Client: The target is an ArsR family transcriptional regulator from Campylobacterales.

Target sequence: MSEECYRESSNISEVEKAKSFISDNHLEIEKESEKLALLSNSVRLKIVLLLKNFNKLCVCDIGEILEVNQSAISQHLRKLKDGGILNKSREGLTIYYFIDEVNNPDLIGLLEKIFLFKE

Starting minibinder sequence: MSQEEVKKEFIELLKILKEKVEYLKENADDSDKELIEKLIELLDRFEEAVKKLQKIDGDDEEIEKLEDELDDLFEEIIILISELEQKNQ

This is the structural model for those sequences.
Amino acid sequence: MSEECYRESSNISEVEKAKSFISDNHLEIEKESEKLALLSNSVRLKIVLLLKNFNKLCVCDIGEILEVNQSAISQHLRKLKDGGILNKSREGLTIYYFIDEVNNPDLIGLLEKIFLFKE
Amino acid sequence: MSQEEVKKEFIELLKILKEKVEYLKENADDSDKELIEKLIELLDRFEEAVKKLQKIDGDDEEIEKLEDELDDLFEEIIILISELEQKNQ
Repeated sequence: MSEECYRESSNISEVEKAKSFISDNHLEIEKESEKLALLSNSVRLKIVLLLKNFNKLCVCDIGEILEVNQSAISQHLRKLKDGGILNKSREGLTIYYFIDEVNNPDLIGLLEKIFLFKE
Repeated sequence: MSQEEVKKEFIELLKILKEKVEYLKENADDSDKELIEKLIELLDRFEEAVKKLQKIDGDDEEIEKLEDELDDLFEEIIILISELEQKNQ
């Protein structure tokens, strides 16, 4: 027996449609896959949840809140920004981070559905 | 902010950082030497990026890219300054 599974010939057009579905959406699938991979890290997920609930925060505040050194927080924030989840703005001597809602229109809703949080 | 206001802000920020770094250099002990050397290297990179920013005119994309680099360098510098100041308490 070959490595191939049995299938009826009537399924060939559905397989070609499925192949086209994946190839047509490949870039979007990879982009969203990378975002999900970023959020699989507990510290990065906490950062995103903080920014969802408190709008904008700086490295110092996030480090104090999460009890993680500022260098590690800065590295996580850079990954989240480079991955398109966060953006930043400088106000005087402080750099604030916030969720890029334009590039992540469904992220807030997803997080609300997955997590039930007390205020 | 206009391009000229952004450029002016980074020049003022560079001045502030230079003063803070000079103070830390003068008050460093032997245990701080590696951190001070890294801080000086970061400040040199920040200054070069500010000089590069001053020469750019009208290219919004290149200016935004350089601002992002400057913000990243500034954050690294501030974190290192904070670490050094904590050691001296």

Consultant: Every structure here is a computed model of binder and target together, and every binding outcome is a prediction, not a measurement.

Client: Does the p.Asp71Met/p.Glu76Asp/p.Ile79Gly variant enhance binding to the target?

Consultant: No, it is predicted to reduce binding, so the starting design remains the baseline. In the binder's third helix, Asp71 lies against target Lys88 and forms a salt bridge with target Arg90, Glu76 grazes target Arg78, and Ile79 rests on target Gln70. The variant cannot be placed reliably. Losing Asp71's charge or Ile79's bulk could matter, but this step does not separate the substitutions.

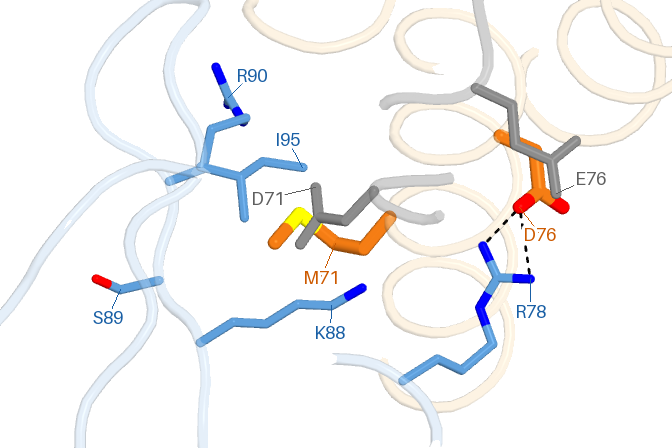
Close-up of p.Asp71Met/p.Glu76Asp, with old side chains in gray, new ones in orange and target residues, including Arg78, Lys88 and Arg90, in blue. In every panel, a dashed line is a polar contact in that particular model; the text follows the consensus of the predictions, so the two can differ.

Client: Does p.Glu9Ala/p.Phe10Val/p.Glu76Gln make this a better binder?

Consultant: No, the prediction is a worse one. Glu9 and Phe10, in the binder's first helix, meet target Arg90 through a salt bridge and packing, respectively. Shortening them may leave that arginine poorly supported, although the variant has no dependable bound model and Gln76 could share the blame.

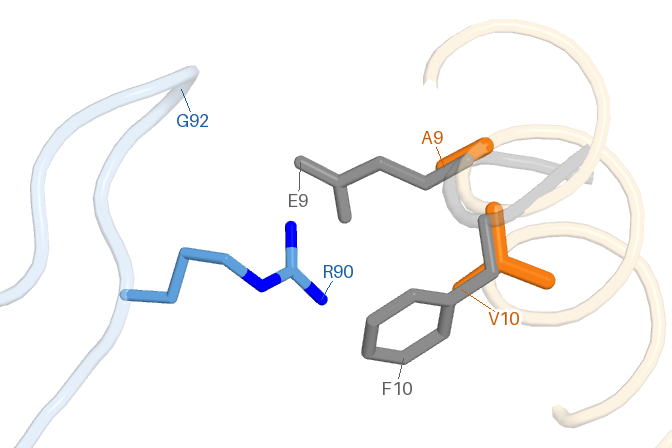
Close-up of p.Glu9Ala/p.Phe10Val, overlaid on the baseline's pose, with target Arg90 and Gly92.

Client: Can I order p.Lys15Ala without worrying about losing binding?

Consultant: Yes, predicted binding holds steady. Neither lysine nor alanine at this first-helix position makes lasting contact with the target. The baseline keeps Lys15.

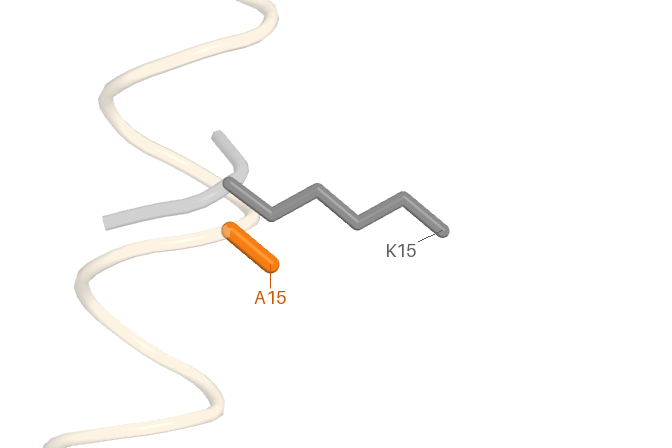
Close-up of p.Lys15Ala, with no target residue near enough to draw.

Client: If p.Lys25Arg were adopted, would it be worth keeping for binding purposes?

Consultant: Not especially; modelled binding barely changes, and the baseline stands. The swap preserves a positive charge in the first helix, and neither side chain consistently reaches the target.

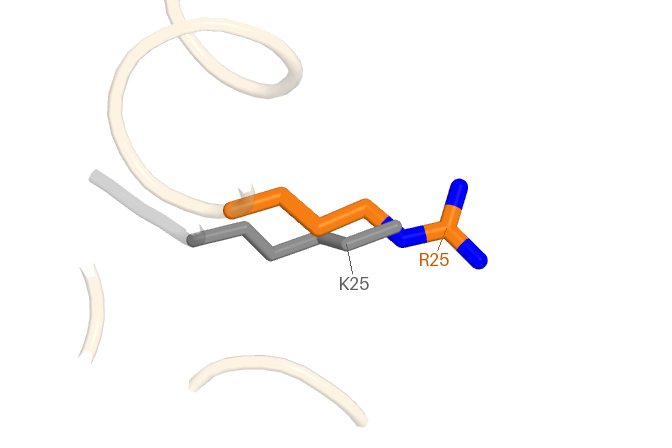
Close-up of p.Lys25Arg, with no target residue within drawing range.

Client: Does p.Leu13Trp/p.Phe74Met/p.Glu76Asp enhance binding?

Consultant: Yes, it enhances predicted binding and becomes the baseline. Binder Leu13 only brushes target Leu93, whereas Trp13 lies against the target loop at Gly92 and Leu93. Binder Phe74 touches target Leu93 and Ile95, while the more flexible Met74 meets Arg90 and Leu93. Binder Asp76 turns a glancing contact with target Arg78 into a salt bridge.

Elsewhere, binder Glu67 and Asp71 gain salt bridges to target Arg90 and Lys88, respectively, and binder Asp72 gains a backbone hydrogen bond with target Arg78. Better loop coverage and charge pairing may both help, but no single substitution can take the credit.

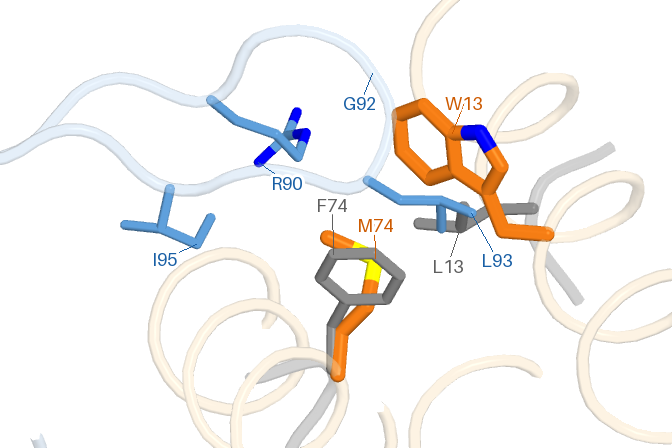
Close-up of p.Leu13Trp/p.Phe74Met with target Arg90, Gly92, Leu93 and Ile95.

Client: Does p.Asp68Glu/p.Asp72Glu/p.Glu75Asp make it a better binder?

Consultant: No, a far worse one by prediction. These third-helix positions stay acidic, yet the binder shifts. Residue 68 loses its salt bridges to target Lys81 and Lys88, and residue 72 retains only its backbone hydrogen bond with target Arg78. Residue 75 abandons target Val59, Ser74, Arg78 and Tyr97, pairing instead with Lys88 and Arg90. New contacts elsewhere do not compensate, which suggests that side-chain length matters along with charge.

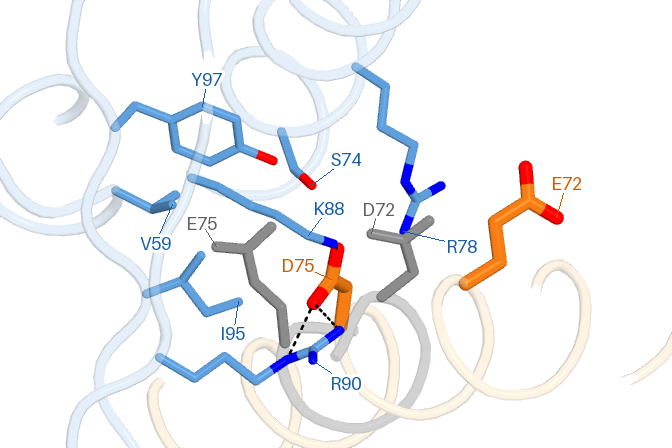
Close-up of p.Asp72Glu/p.Glu75Asp with target residues including Ser74, Arg78, Lys88 and Tyr97.

Client: Can I order p.Phe10Gly and expect to retain binding?

Consultant: No, binding is expected to drop. The binder's Phe10 ring rests on target Arg90, and glycine has no side chain to replace it. Binder Asp68 also loses its backbone hydrogen bond with target Lys88 and sits near the like-charged target Asp82. Glycine may loosen the helix as well.

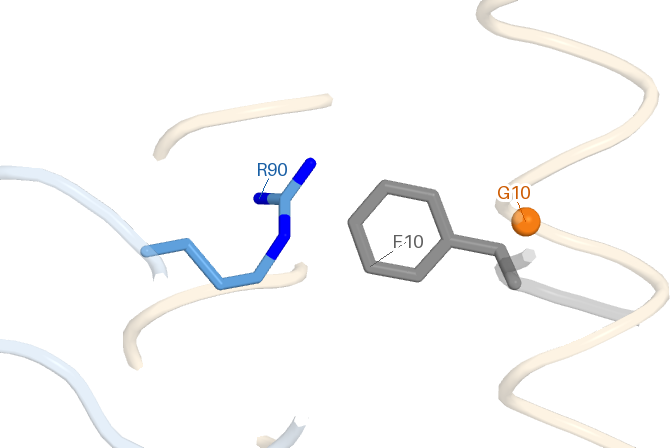
Close-up of p.Phe10Gly with target Arg90.

Client: Would p.Asp72Lys be worth keeping for binding purposes?

Consultant: No, computed binding declines with it. Binder Lys72 keeps the packing and backbone hydrogen bond with target Arg78, but forfeits aspartate's salt bridges to target Arg78 and Lys88. A positive charge is probably unwelcome between those basic residues.

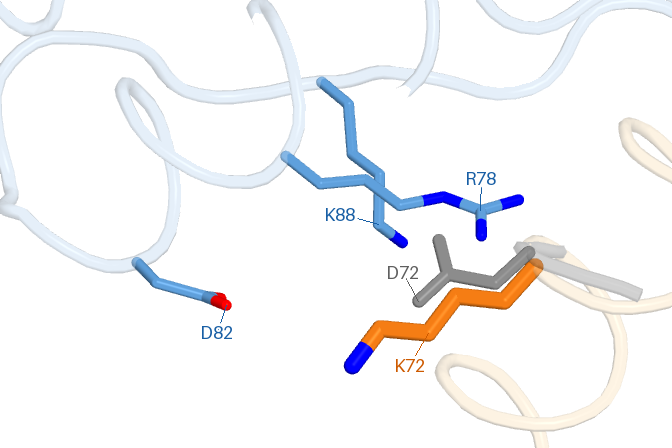
Close-up of p.Asp72Lys with target Arg78, Asp82 and Lys88.

Client: Does the p.Asp68Ile variant enhance binding?

Consultant: No, it sharply reduces predicted binding. Binder Asp68 pairs with target Lys81 and Lys88, and a hydrocarbon side chain cannot satisfy their charges. That explanation is inferred from the baseline, since the variant yields no trustworthy bound arrangement.

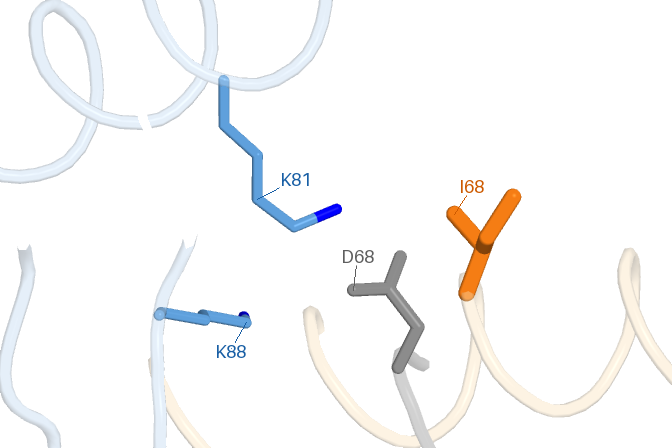
Close-up of p.Asp68Ile with target Lys81 and Lys88.

Client: Does p.Glu75Asp by itself make a better binder?

Consultant: No, it is modelled as a far worse one. Binder Glu75 lies against target Val59, Ile95 and Tyr97, hydrogen-bonds to target Ser74 and Tyr97, and pairs with target Arg78. Aspartate keeps the charge but is one carbon shorter, so it probably cannot span this site. Where the variant would sit is uncertain.

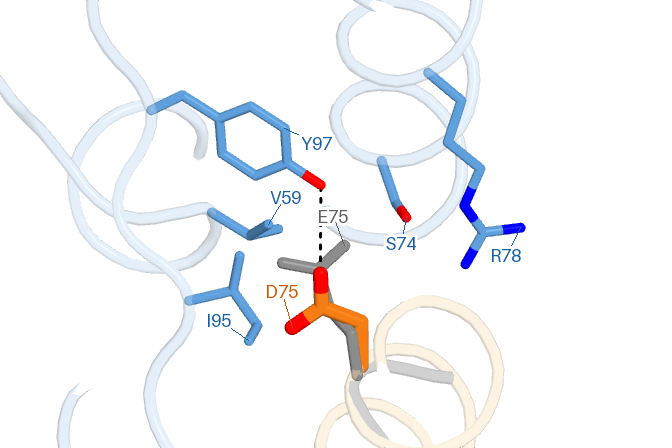
Close-up of p.Glu75Asp with target Val59, Ser74, Arg78, Ile95 and Tyr97.

Client: Can I order p.Phe10Val/p.Asp72Ala/p.Glu75Arg without risking binding?

Consultant: No, predicted binding falls steeply, and no convincing complex emerges. This step removes the ring beside target Arg90, strips the acid facing target Arg78 and Lys88, and reverses the charge at binder position 75. Any of these could contribute.

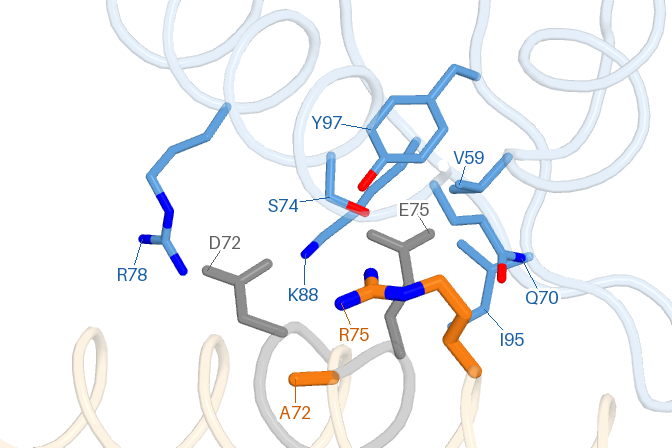
Close-up of p.Asp72Ala/p.Glu75Arg with target residues including Ser74, Arg78, Lys88 and Tyr97.

Client: If p.Val6Ala/p.Glu67Asp/p.Asp68Ser were adopted, would it be worth keeping?

Consultant: No, modelled binding declines. Binder residue 6 still only skims target Arg90, and residue 67 keeps its salt bridge there. Binder Ser68 hydrogen-bonds to target Lys88 but lacks aspartate's charge pairing with target Lys81 and Lys88. That loss is the likeliest cause, though this step does not isolate it.

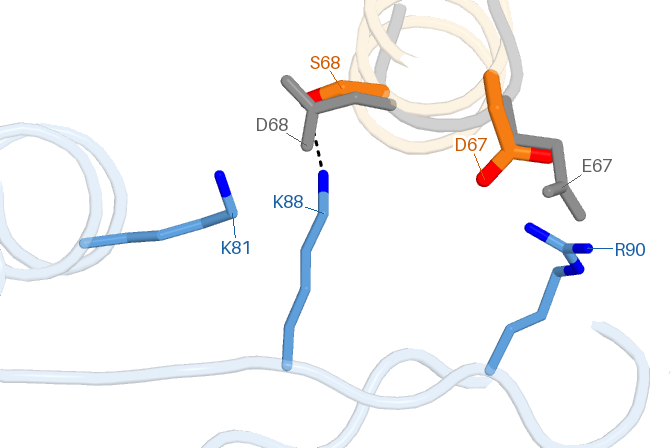
Close-up of p.Glu67Asp/p.Asp68Ser with target Lys81, Lys88 and Arg90.

Client: Does p.Asp72Tyr enhance binding to the target?

Consultant: Yes, it is predicted to enhance binding, and it joins the baseline. Binder Tyr72 gives up aspartate's salt bridges to target Arg78 and Lys88, but lies against both residues, keeps the backbone hydrogen bond with Arg78 and adds a hydrogen bond to target Asp82. The ring plausibly suits the long stems of arginine and lysine, while the hydroxyl reaches the acid. This seems to outweigh contacts lost by binder Asp68, Asp71 and Glu75.

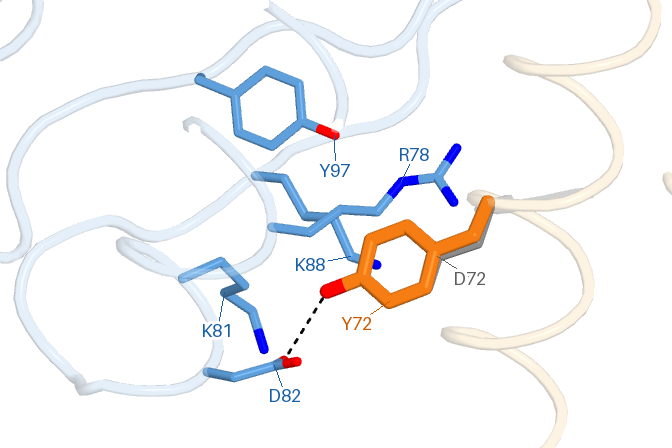
Close-up of p.Asp72Tyr with target residues including Arg78, Asp82 and Lys88.

Client: Does p.Glu75Leu make this a better binder?

Consultant: No, a much worse one in the predictions. Binder Leu75 touches target Val59 and Ile95 but cannot make glutamate's hydrogen bonds to target Ser74 and Tyr97. Binder Met74 and Ile78 also lose hold of target Leu93, and binder Glu67 of target Arg90. Hydrophobic contact alone appears insufficient here.

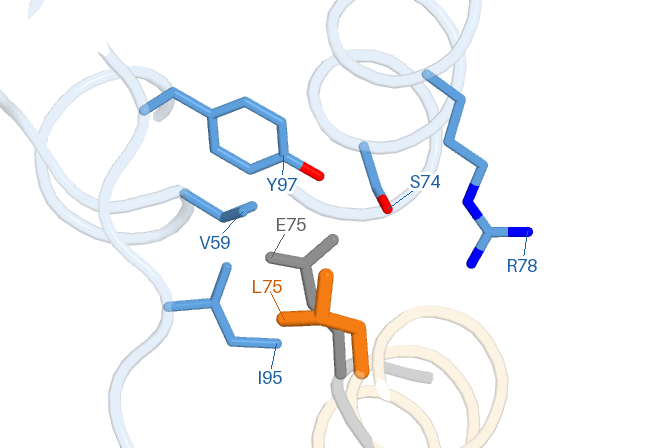
Close-up of p.Glu75Leu with target Val59, Ser74, Arg78, Ile95 and Tyr97.

Client: Can I order p.Trp13Ile without worrying about losing binding?

Consultant: Yes, binding is expected to improve, and Ile13 enters the baseline. It keeps tryptophan's contact with target Leu93 while giving up target Gly92, and binder Glu9 now settles against target Arg90. A compact hydrophobic side chain may let the first helix sit more comfortably beside the loop.

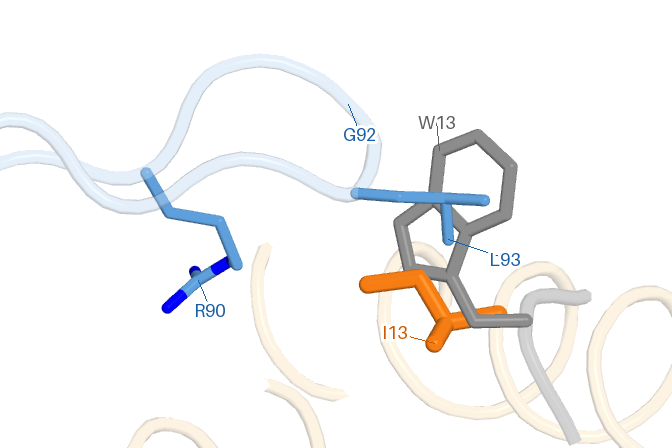
Close-up of p.Trp13Ile with target Arg90, Gly92 and Leu93.

Client: Would p.Glu67Asp alone be worth keeping?

Consultant: Not especially; computed binding hardly moves, so the baseline keeps Glu67. The shorter acid loses its packing against target Arg90 but retains the salt bridge, and binder Asp71 picks up packing there. Either length seems acceptable.

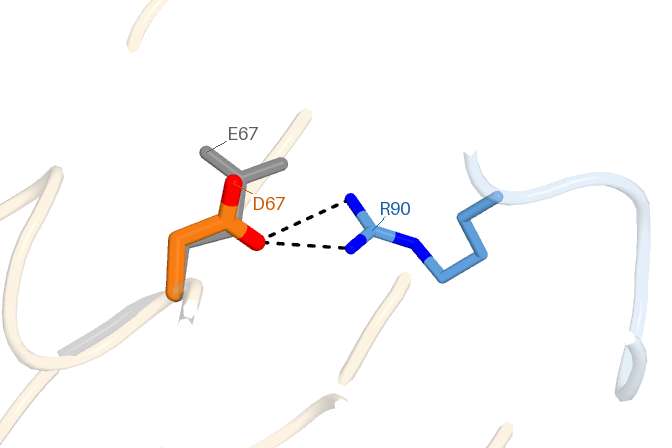
Close-up of p.Glu67Asp with target Arg90.

Client: Does the p.Glu75Trp variant enhance binding?

Consultant: No, it reduces predicted binding. Binder Trp75 rests against target Val59 and Cys60, without glutamate's hydrogen bonds to target Ser74 and Tyr97. As with leucine, nonpolar packing apparently fails to replace them.

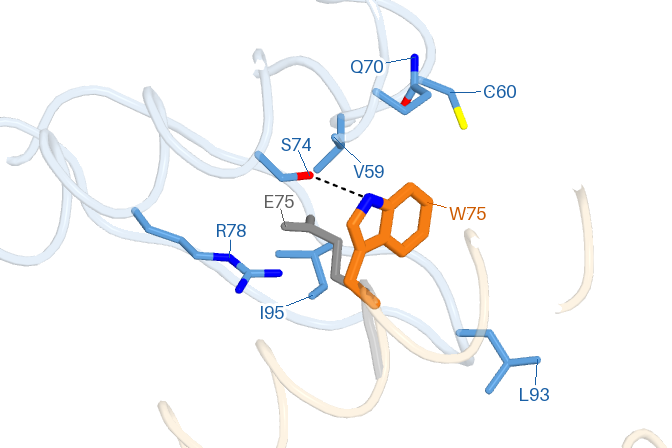
Close-up of p.Glu75Trp with target residues including Val59, Cys60 and Ser74.

Client: Does p.Asp76Glu make it a better binder?

Consultant: No, it is predicted to be about the same, and Asp76 stays. Restoring glutamate loses the salt bridge to target Arg78, along with binder Tyr72's backbone hydrogen bond to that residue. The contacts do not explain why this costs so little.

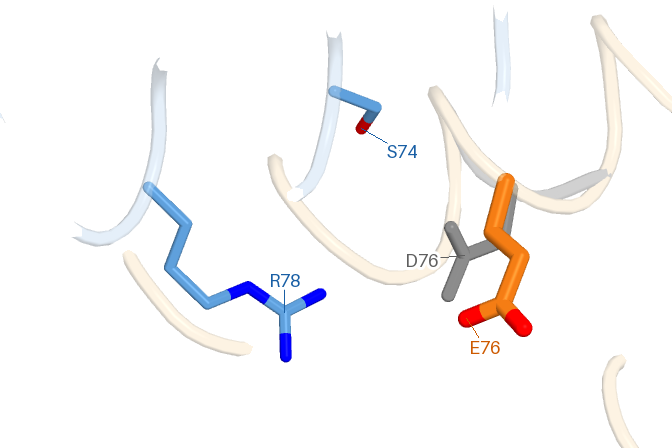
Close-up of p.Asp76Glu with target Ser74 and Arg78.

Client: Which design comes out best overall?

Consultant: The baseline carrying p.Leu13Ile/p.Asp72Tyr/p.Phe74Met/p.Glu76Asp. It is predicted to bind far better than the starting design, and its interface is modelled with confidence.

Final sequence: MSQEEVKKEFIEILKILKEKVEYLKENADDSDKELIEKLIELLDRFEEAVKKLQKIDGDDEEIEKLEDELDYLMEDIIILISELEQKNQ

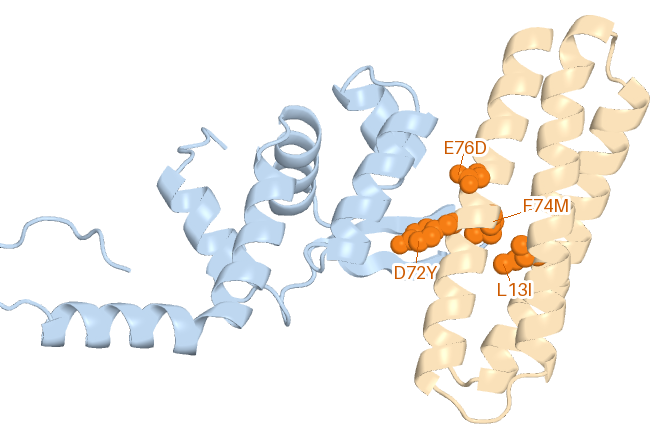
The whole final complex, with the target pale blue, the binder pale orange and side chains that differ from the start as orange spheres.

Client: What does this target want from a binder?

Consultant: The predictions favor an acidic third helix facing the target's basic residues. Keep binder Asp68 against target Lys81 and Lys88, and binder Glu75 reaching target Ser74 and Tyr97. Binder Asp71 pairs with target Lys88 and Arg90, though no step isolates its contribution. Binder positions 67 and 76 accept either aspartate or glutamate.

They also favor well-fitted packing: binder Tyr72 among target Arg78, Asp82 and Lys88, binder Phe10 alongside Glu9 on target Arg90, and compact binder Ile13 on target Leu93. Binder Met74 and Ile78 also cover Leu93, and binder Ile79 meets target Gln70, but their individual worth is unresolved.

By these predictions, the binder should avoid glycine at 10, loss of the aspartate at 68, a positive charge at 72, and a shorter or hydrophobic side chain at 75.